# Minibinder designs against ribosomal protein bS18 alanine N-acetyltransferase

The target was a bacterial [ribosomal protein bS18]-alanine N-acetyltransferase.

Target sequence: MIEILPFQSSDLEAVLDIEHQVYALPWSRASYEDLLVQDSIQMWAAKKNGRLVGYMLSQLGGDDAELHTIAVSPDMQGQGIGRMLMQHFFADAMKRRLNSLFLQVRLSNERALALYRSFGFEVVGLRKRYYSDNHEDAFVMRCSLTQD

Starting binder sequence: QIKDVNLIAEDKNGKLRAYLFLSKGPDEDIEELINETLEDVKEFVKENGLEVDIEEFREFLREEFKKLKKLPPIPNGKSSLVVSYSEWEKVLSR

Backbone model:
């Protein structure tokens, strides 16, 4: 059974392990430690039988939130864990009565784009040369939470 | 039409909302980024019949960029921060 739980400091080693496998330029331990002391930062863990298999980190900003990172362990991908993390993000945002959710994503990341569009995200802008490894542009995507 | 912008505006049920997207790469100059953002803000206020004290808004942006400097870059990207309209609309007037 997959559970979505608040991040705990004991999870950080497992997060860093997944981060290293998934991202070309992973955040460091120091970066995570600096982020996690900030009141605006929210972080959740996906766990299977106590093992961390995914995580997400978002930042509250007034009436809105931004999804900064979402990752699933490579050996657990394709099992709907990313979708479960996104469902939790939406449920928490609705509980907080946020107006909009935002994220940036590479133009080339077709799987992430499809996932985000399935949650009602739409492209609202573009940031030129956003990614430092290959200077790829980013889409800025937004989902409005005003359906209720 | 998709645009490279620091500000996105919407009108929802007759209620104006806007969002600032602040980002900074390691080699980008904060004062130049502020000036670019101010140009988008000037256009926004003109289009919507609003007014802004440019120097007051500049100081607001400096404080927001201080928050951004405390963030690590997003993986493979720039440091970024979304600023909700409720946080900056009080610097505007009609």

All structures and binding effects described here were computed rather than measured, and the predictions may be mistaken.

## Design 1: E87L

E87L was a likely setback for binding compared with the starting design. E87, in the binder's third helix, had hydrogen-bonded to the backbone of target G62, which a leucine side chain cannot do. The mutant could not be placed with confidence, so that explanation remained tentative. The starting design stayed the baseline.

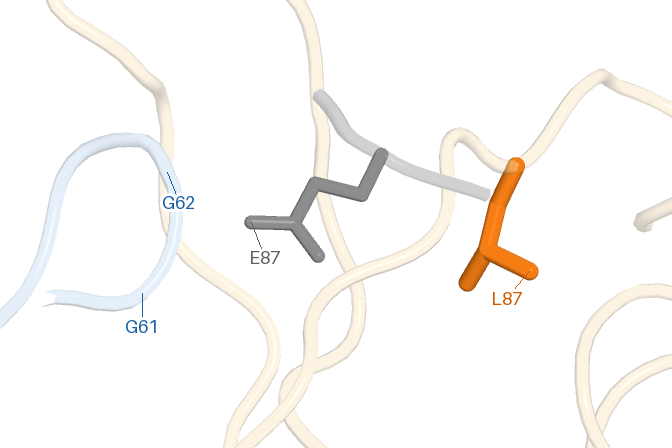
E87L near target G61 and G62, with the variant laid onto the earlier pose, the old side chain gray, the new one orange and target residues blue. Throughout, dashed lines are the polar contacts of just the one model drawn; a bond that most other predictions lack is treated as absent in the text.

## Design 2: P75D

With P75D in place, the binder was predicted to outbind the baseline. The loop proline had rested against target Y23 and W27. Aspartate kept the Y23 contact and engaged target R106 through a salt bridge and a backbone hydrogen bond, while binder I74 also reached Y23. Pairing an acid with that arginine probably supplied the gain. This became the baseline.

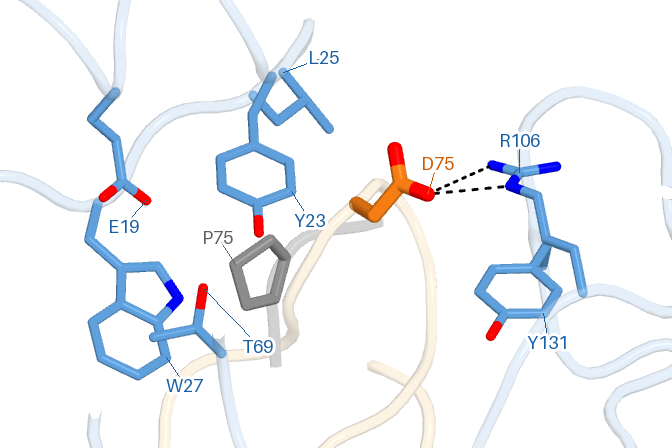
P75D with target Y23, W27 and R106.

## Design 3: Q1V, P72S, L81Y

Q1V, P72S and L81Y together produced much looser predicted binding than the baseline. Binder position 1 had no stable contact either way, and strand position 81 only grazed the target. In the loop, P72 had lain against target W27, whereas serine met S31 and hydrogen-bonded to D34. Binder I74 and D75 both lost target Y23, suggesting that the proline had helped hold the loop in shape. None of the mutations was kept.

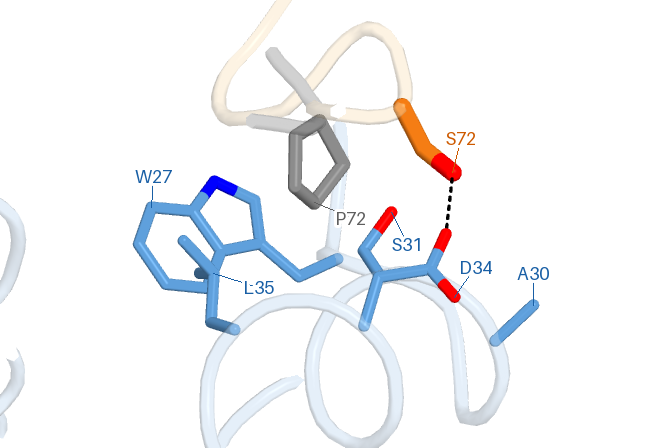
P72S with target W27, S31 and D34.

## Design 4: S23T, S84R

Modelling S23T with S84R suggested far poorer binding, with no reliable pose. Binder S23, on the second strand, had only brushed target R127 and Y130. Loop residue S84 had hydrogen-bonded to target D64 and the G61 backbone. Arginine might have been too long for that spot despite the nearby acids, but the effects could not be separated. The baseline stood.

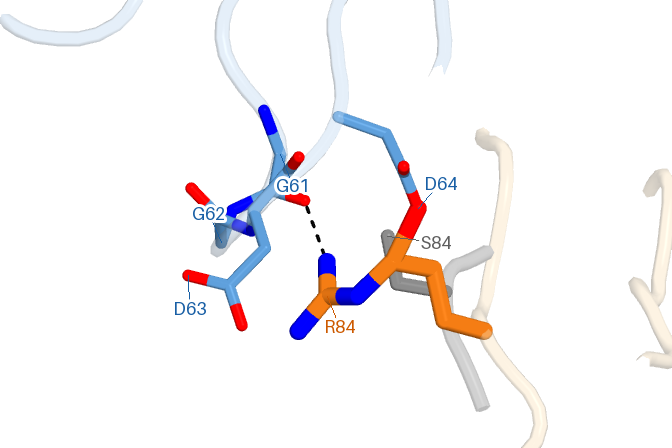
S84R beside target G61, G62, D63 and D64.

## Design 5: L22Q, D75N, V82I

With L22Q, D75N and V82I, predicted binding weakened sharply and the binder's placement became uncertain. D75N removed the charge that had paired with target R106. V82I enlarged a strand residue nestled against target E66 and F102, while L22 had been peripheral. Either the lost charge or crowding could have contributed, and all three were dropped.

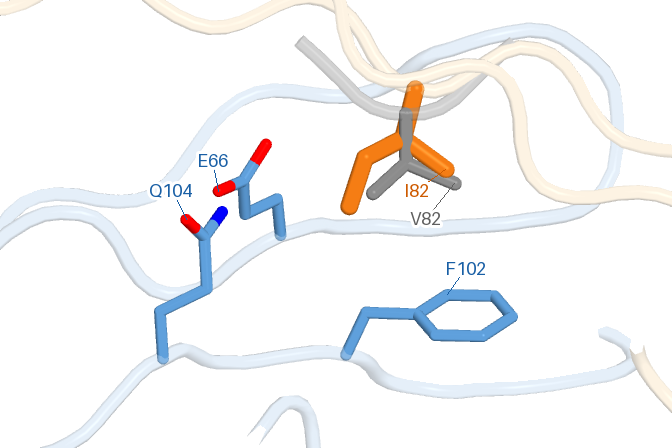
V82I with target E66, F102 and Q104.

## Design 6: E10Q, K78M, L81H

Introduced together, E10Q, K78M and L81H were a large predicted setback. On the binder's first strand, E10Q reduced a salt bridge with target R142 to a neutral hydrogen bond. In the loop, methionine still leaned on target Y130 but lacked the backbone hydrogen bond K78 had made there. Position 81 stayed marginal. The weakened polar contacts offered a plausible cause, and the baseline was retained.

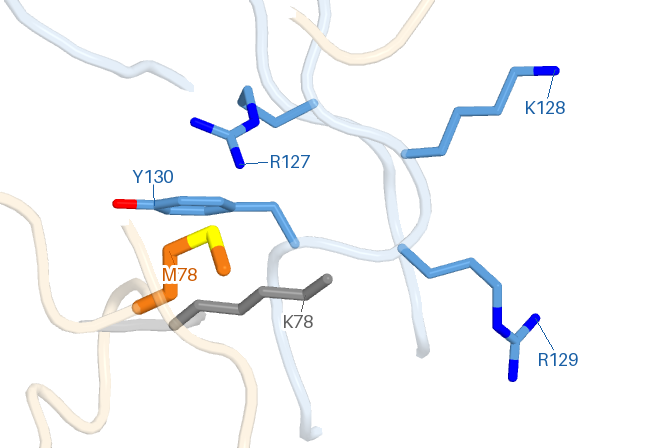
K78M beside target R127 and Y130.

## Design 7: D75P, N76D

D75P with N76D was likely a major setback. Restoring proline removed the salt bridge from binder position 75 to target R106. The new D76 took over that pairing and bonded to the backbone of target A24 and L25, but it also lay near the like charge of target D133. Moving the acid along the loop apparently could not substitute for D75, and the pair was discarded.

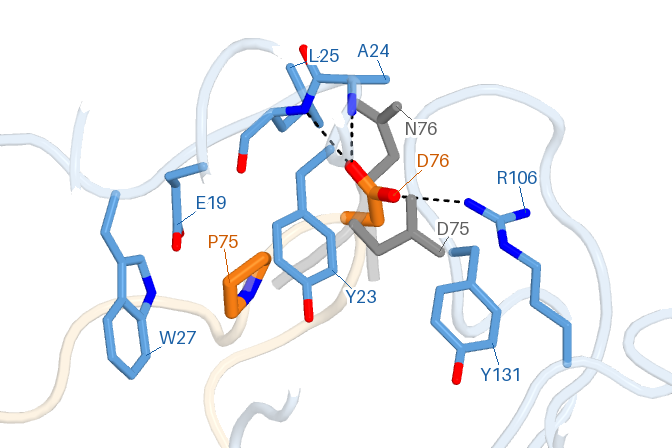
N76D and D75P with target Y23, A24, L25 and R106.

## Design 8: I8L

With I8L in place, the binder appeared in the predictions to roughly match the baseline. Both side chains sat against target V124 from the binder's first strand, so this hydrophobic contact seemed to accept either shape. Small gains and losses elsewhere had no clear net effect, and I8 was kept.

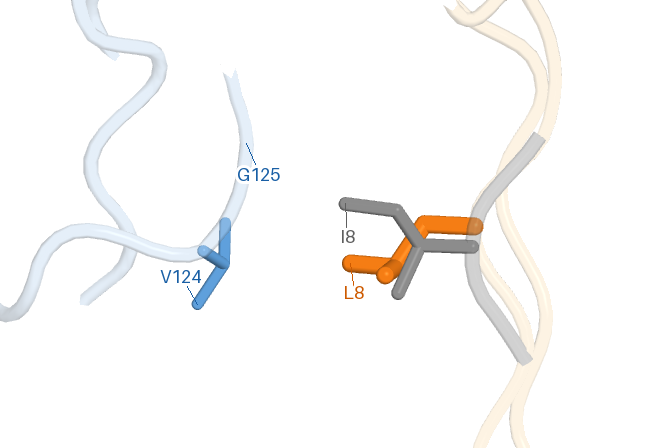
I8L with target V124 and G125.

## Design 9: R17K, D75P

Relative to the baseline, R17K and D75P produced far looser computed binding. Binder strand position 17 made only glancing contact with either side chain. Proline at 75 still touched target Y23 but gave up the salt bridge and hydrogen bond to R106. Since design 2 had isolated the opposite exchange, D75P was the likelier cause. Neither was adopted.

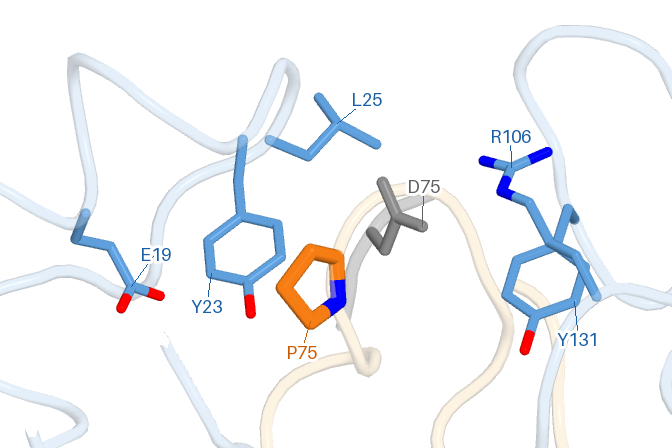
D75P with target Y23 and R106.

## Design 10: N76D, K78R

Modelling N76D with K78R pointed to poorer binding. Binder D76 still hydrogen-bonded to target S132 but brought a negative charge close to D133. R78 kept the packing on target Y130 without the backbone hydrogen bond, and binder D75 lost its hold on target Y23. Repulsion and a disturbed loop may both have mattered. The baseline was unchanged.

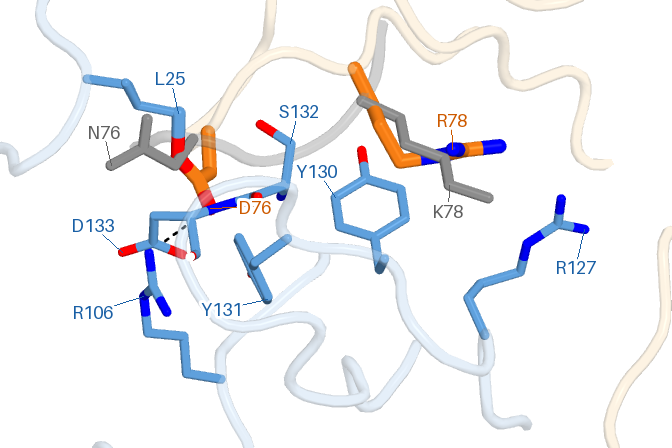
N76D and K78R with target Y130, S132 and D133.

## Design 11: I74R, Y85W

With I74R and Y85W, predicted binding improved. Binder I74 had packed among target Y23, W27, H68 and T69. Arginine preserved the aromatic contacts while adding a salt bridge to E19 and hydrogen bonds to Y32 and T69, its long stem and charged tip suiting this mixed site. W85, in the third helix, only skimmed target D64. The contacts favored R74 as the explanation, though it was not tested alone. Both mutations entered the baseline.

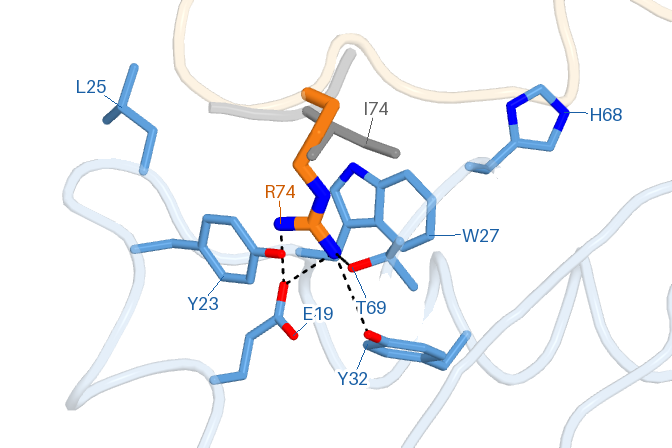
I74R with target E19, Y23, W27, Y32 and T69.

## Design 12: E10Q, K12R, K78R

Introduced into this binder, E10Q, K12R and K78R were a setback for predicted binding. Q10 again gave up the salt bridge to target R142. On the same strand, R12 hydrogen-bonded to target S144 but lost the lysine's pairing with D148 and approached R142. Binder R78 lay near target R127 and lost the backbone bond to Y130. Lost attraction and added repulsion probably combined, and the set was rejected.

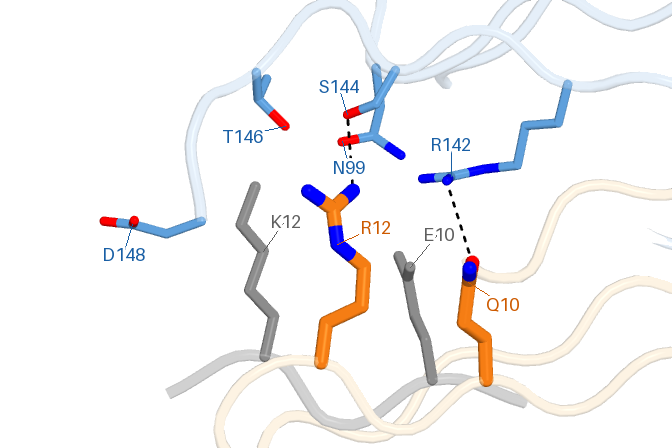
K12R and E10Q with target R142, S144 and D148.

## Design 13: N35D, S80A

N35D with S80A was likely a wash for binding. Binder position 35, in the first helix, had no lasting target contact. On the third strand, alanine gave up the hydrogen bonds S80 had made to target E66 and Q104. Those bonds seemed dispensable, perhaps because they barely repaid the cost of displacing water. The baseline remained as it was.

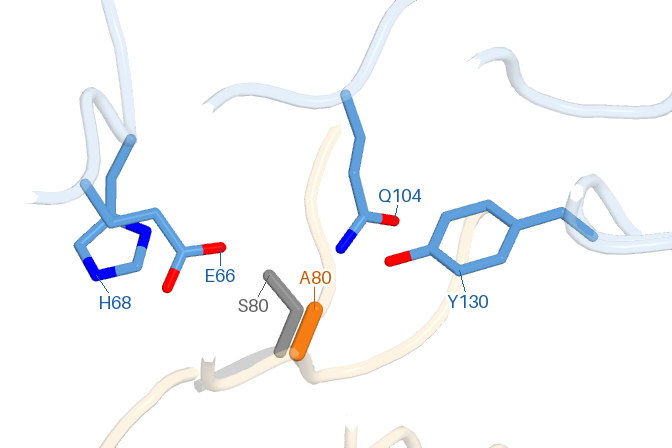
S80A with target E66, H68, Q104 and Y130.

## Design 14: N76Y, G77Y, S80K

With N76Y, G77Y and S80K in place, the binder was predicted to fall far short of the baseline. Y76 left target S132 for R129 and Y130, Y77 found no stable partner, and K80 exchanged the serine's hydrogen bonds for packing on target F102. The pose shifted, costing binder P73 its backbone bond to target W27. The added bulk probably did not fit, and none of it was kept.

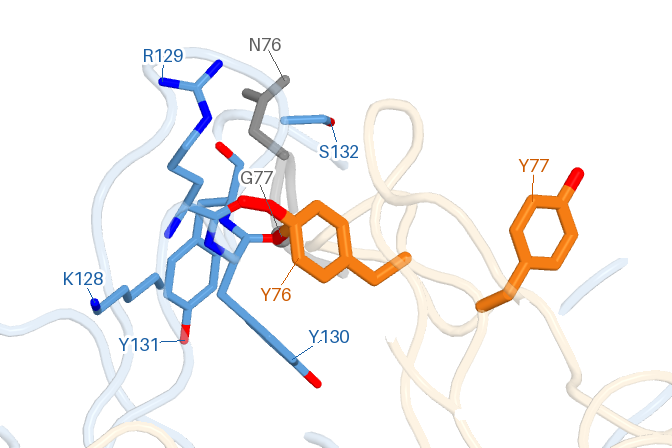
N76Y and G77Y near target R129, Y130 and S132, with the old binder laid onto the new pose.

## Design 15: S23Y, N76R, S84R

S23Y, N76R and S84R gave much looser predicted binding than the baseline, and no trustworthy pose emerged. All three enlarged small polar binder residues. S23 had sat at the edge of target R127 and Y130, N76 had bonded to S132, and S84 had bonded to D63 and D64. Crowding was plausible, and S84R had also featured in design 4, but no single cause was established. The baseline held.

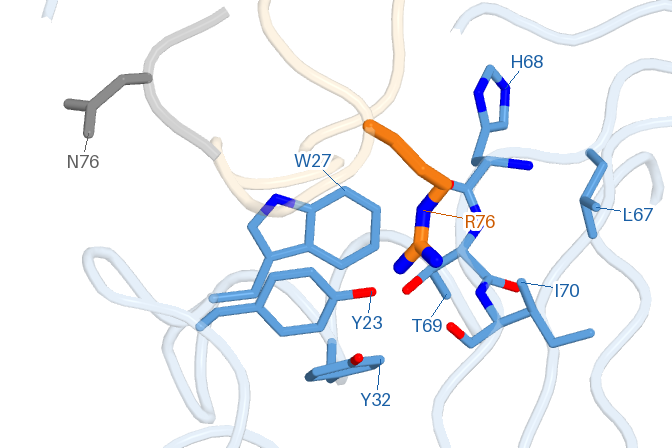
N76R with target Y23, W27, H68 and T69, the variant laid onto the earlier pose.

## Design 16: L71I, N76G, S80A

Modelling L71I, N76G and S80A suggested better binding. In the binder loop, I71 kept target H68 but lost L35. G76 shed the asparagine's packing on target L25 and D133 while preserving the backbone bonds to S132. A80 again lacked the serine's hydrogen bonds. The contacts did not explain the gain, although glycine may have eased the loop's turn. All three were carried into the baseline.

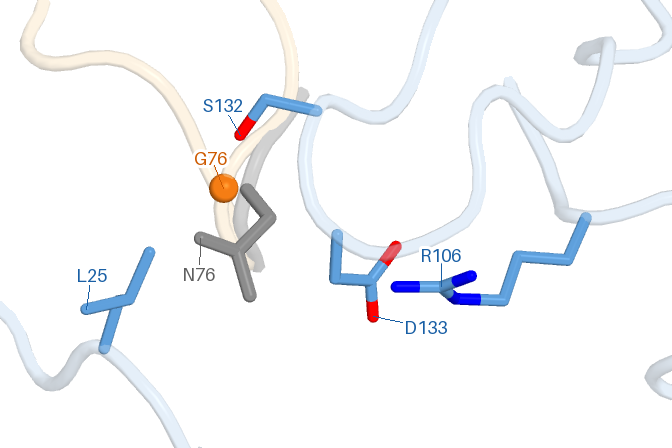
N76G with target L25, S132 and D133.

## Design 17: N6F, R74H

With N6F and R74H, predicted binding weakened. Binder loop residue N6 had hydrogen-bonded to target R127, whereas phenylalanine lay on V124 and G125, and neighboring binder V5 lost its backbone pairing with target L126. H74 retained target Y23, W27 and T69, but the shorter, mostly neutral side chain offered E19 a hydrogen bond in place of a salt bridge. Either change could have been responsible, and neither was kept.

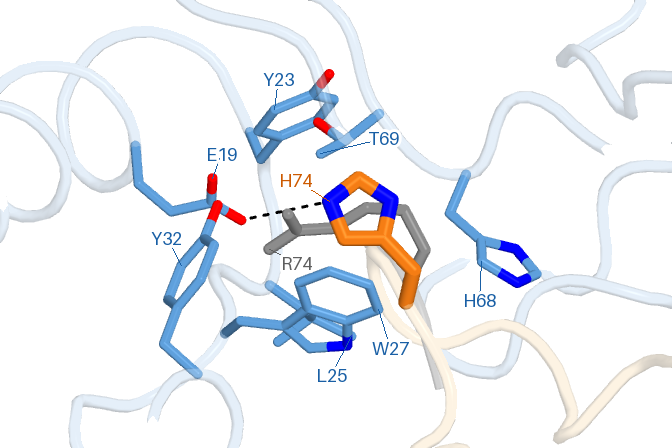
R74H with target E19, Y23, W27 and T69.

## The resulting binder and the target's preferences

Design 16 was the best overall, carrying L71I, I74R, P75D, N76G, S80A and Y85W. It had a confidently modelled interface and was predicted to bind far better than the starting design.

Final binder sequence: QIKDVNLIAEDKNGKLRAYLFLSKGPDEDIEELINETLEDVKEFVKENGLEVDIEEFREFLREEFKKLKKIPPRDGGKSALVVSWSEWEKVLSR

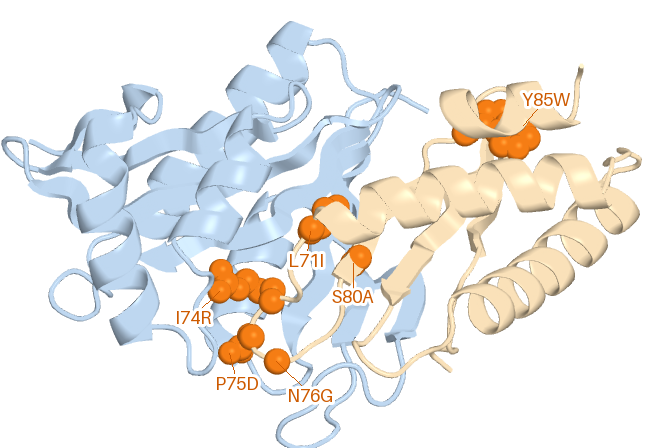
The whole final complex, with the target pale blue, the binder pale orange and side chains that differ from the start shown as orange spheres.

The predictions favored a binder loop with matched charges. The firmest evidence was for aspartate at 75, paired with target R106. Arginine was favored at 74, lying against target Y23 and W27 and reaching E19. Around them, the best design kept proline at 72 against target W27, glycine at 76 with its backbone bonded to S132, and lysine at 78 on Y130.

Beyond that loop, the predictions favored retaining binder E10 opposite target R142, K12 near D148, N6 at R127, and polar S84 and E87 along target G61 to D64. Binder Y19, F21 and V82 covered target F102, though the aromatic pair was never varied. Position 8 accepted isoleucine or leucine, and position 80 serine or alanine.

Predicted binding suffered in designs that removed the acid at binder position 10 or 75, placed an acid beside target D133, brought arginine near target R127 or R142, or put large side chains at 76, 77, 80 or 84. Most of these changes came in combination, so they were patterns to avoid rather than individually demonstrated penalties.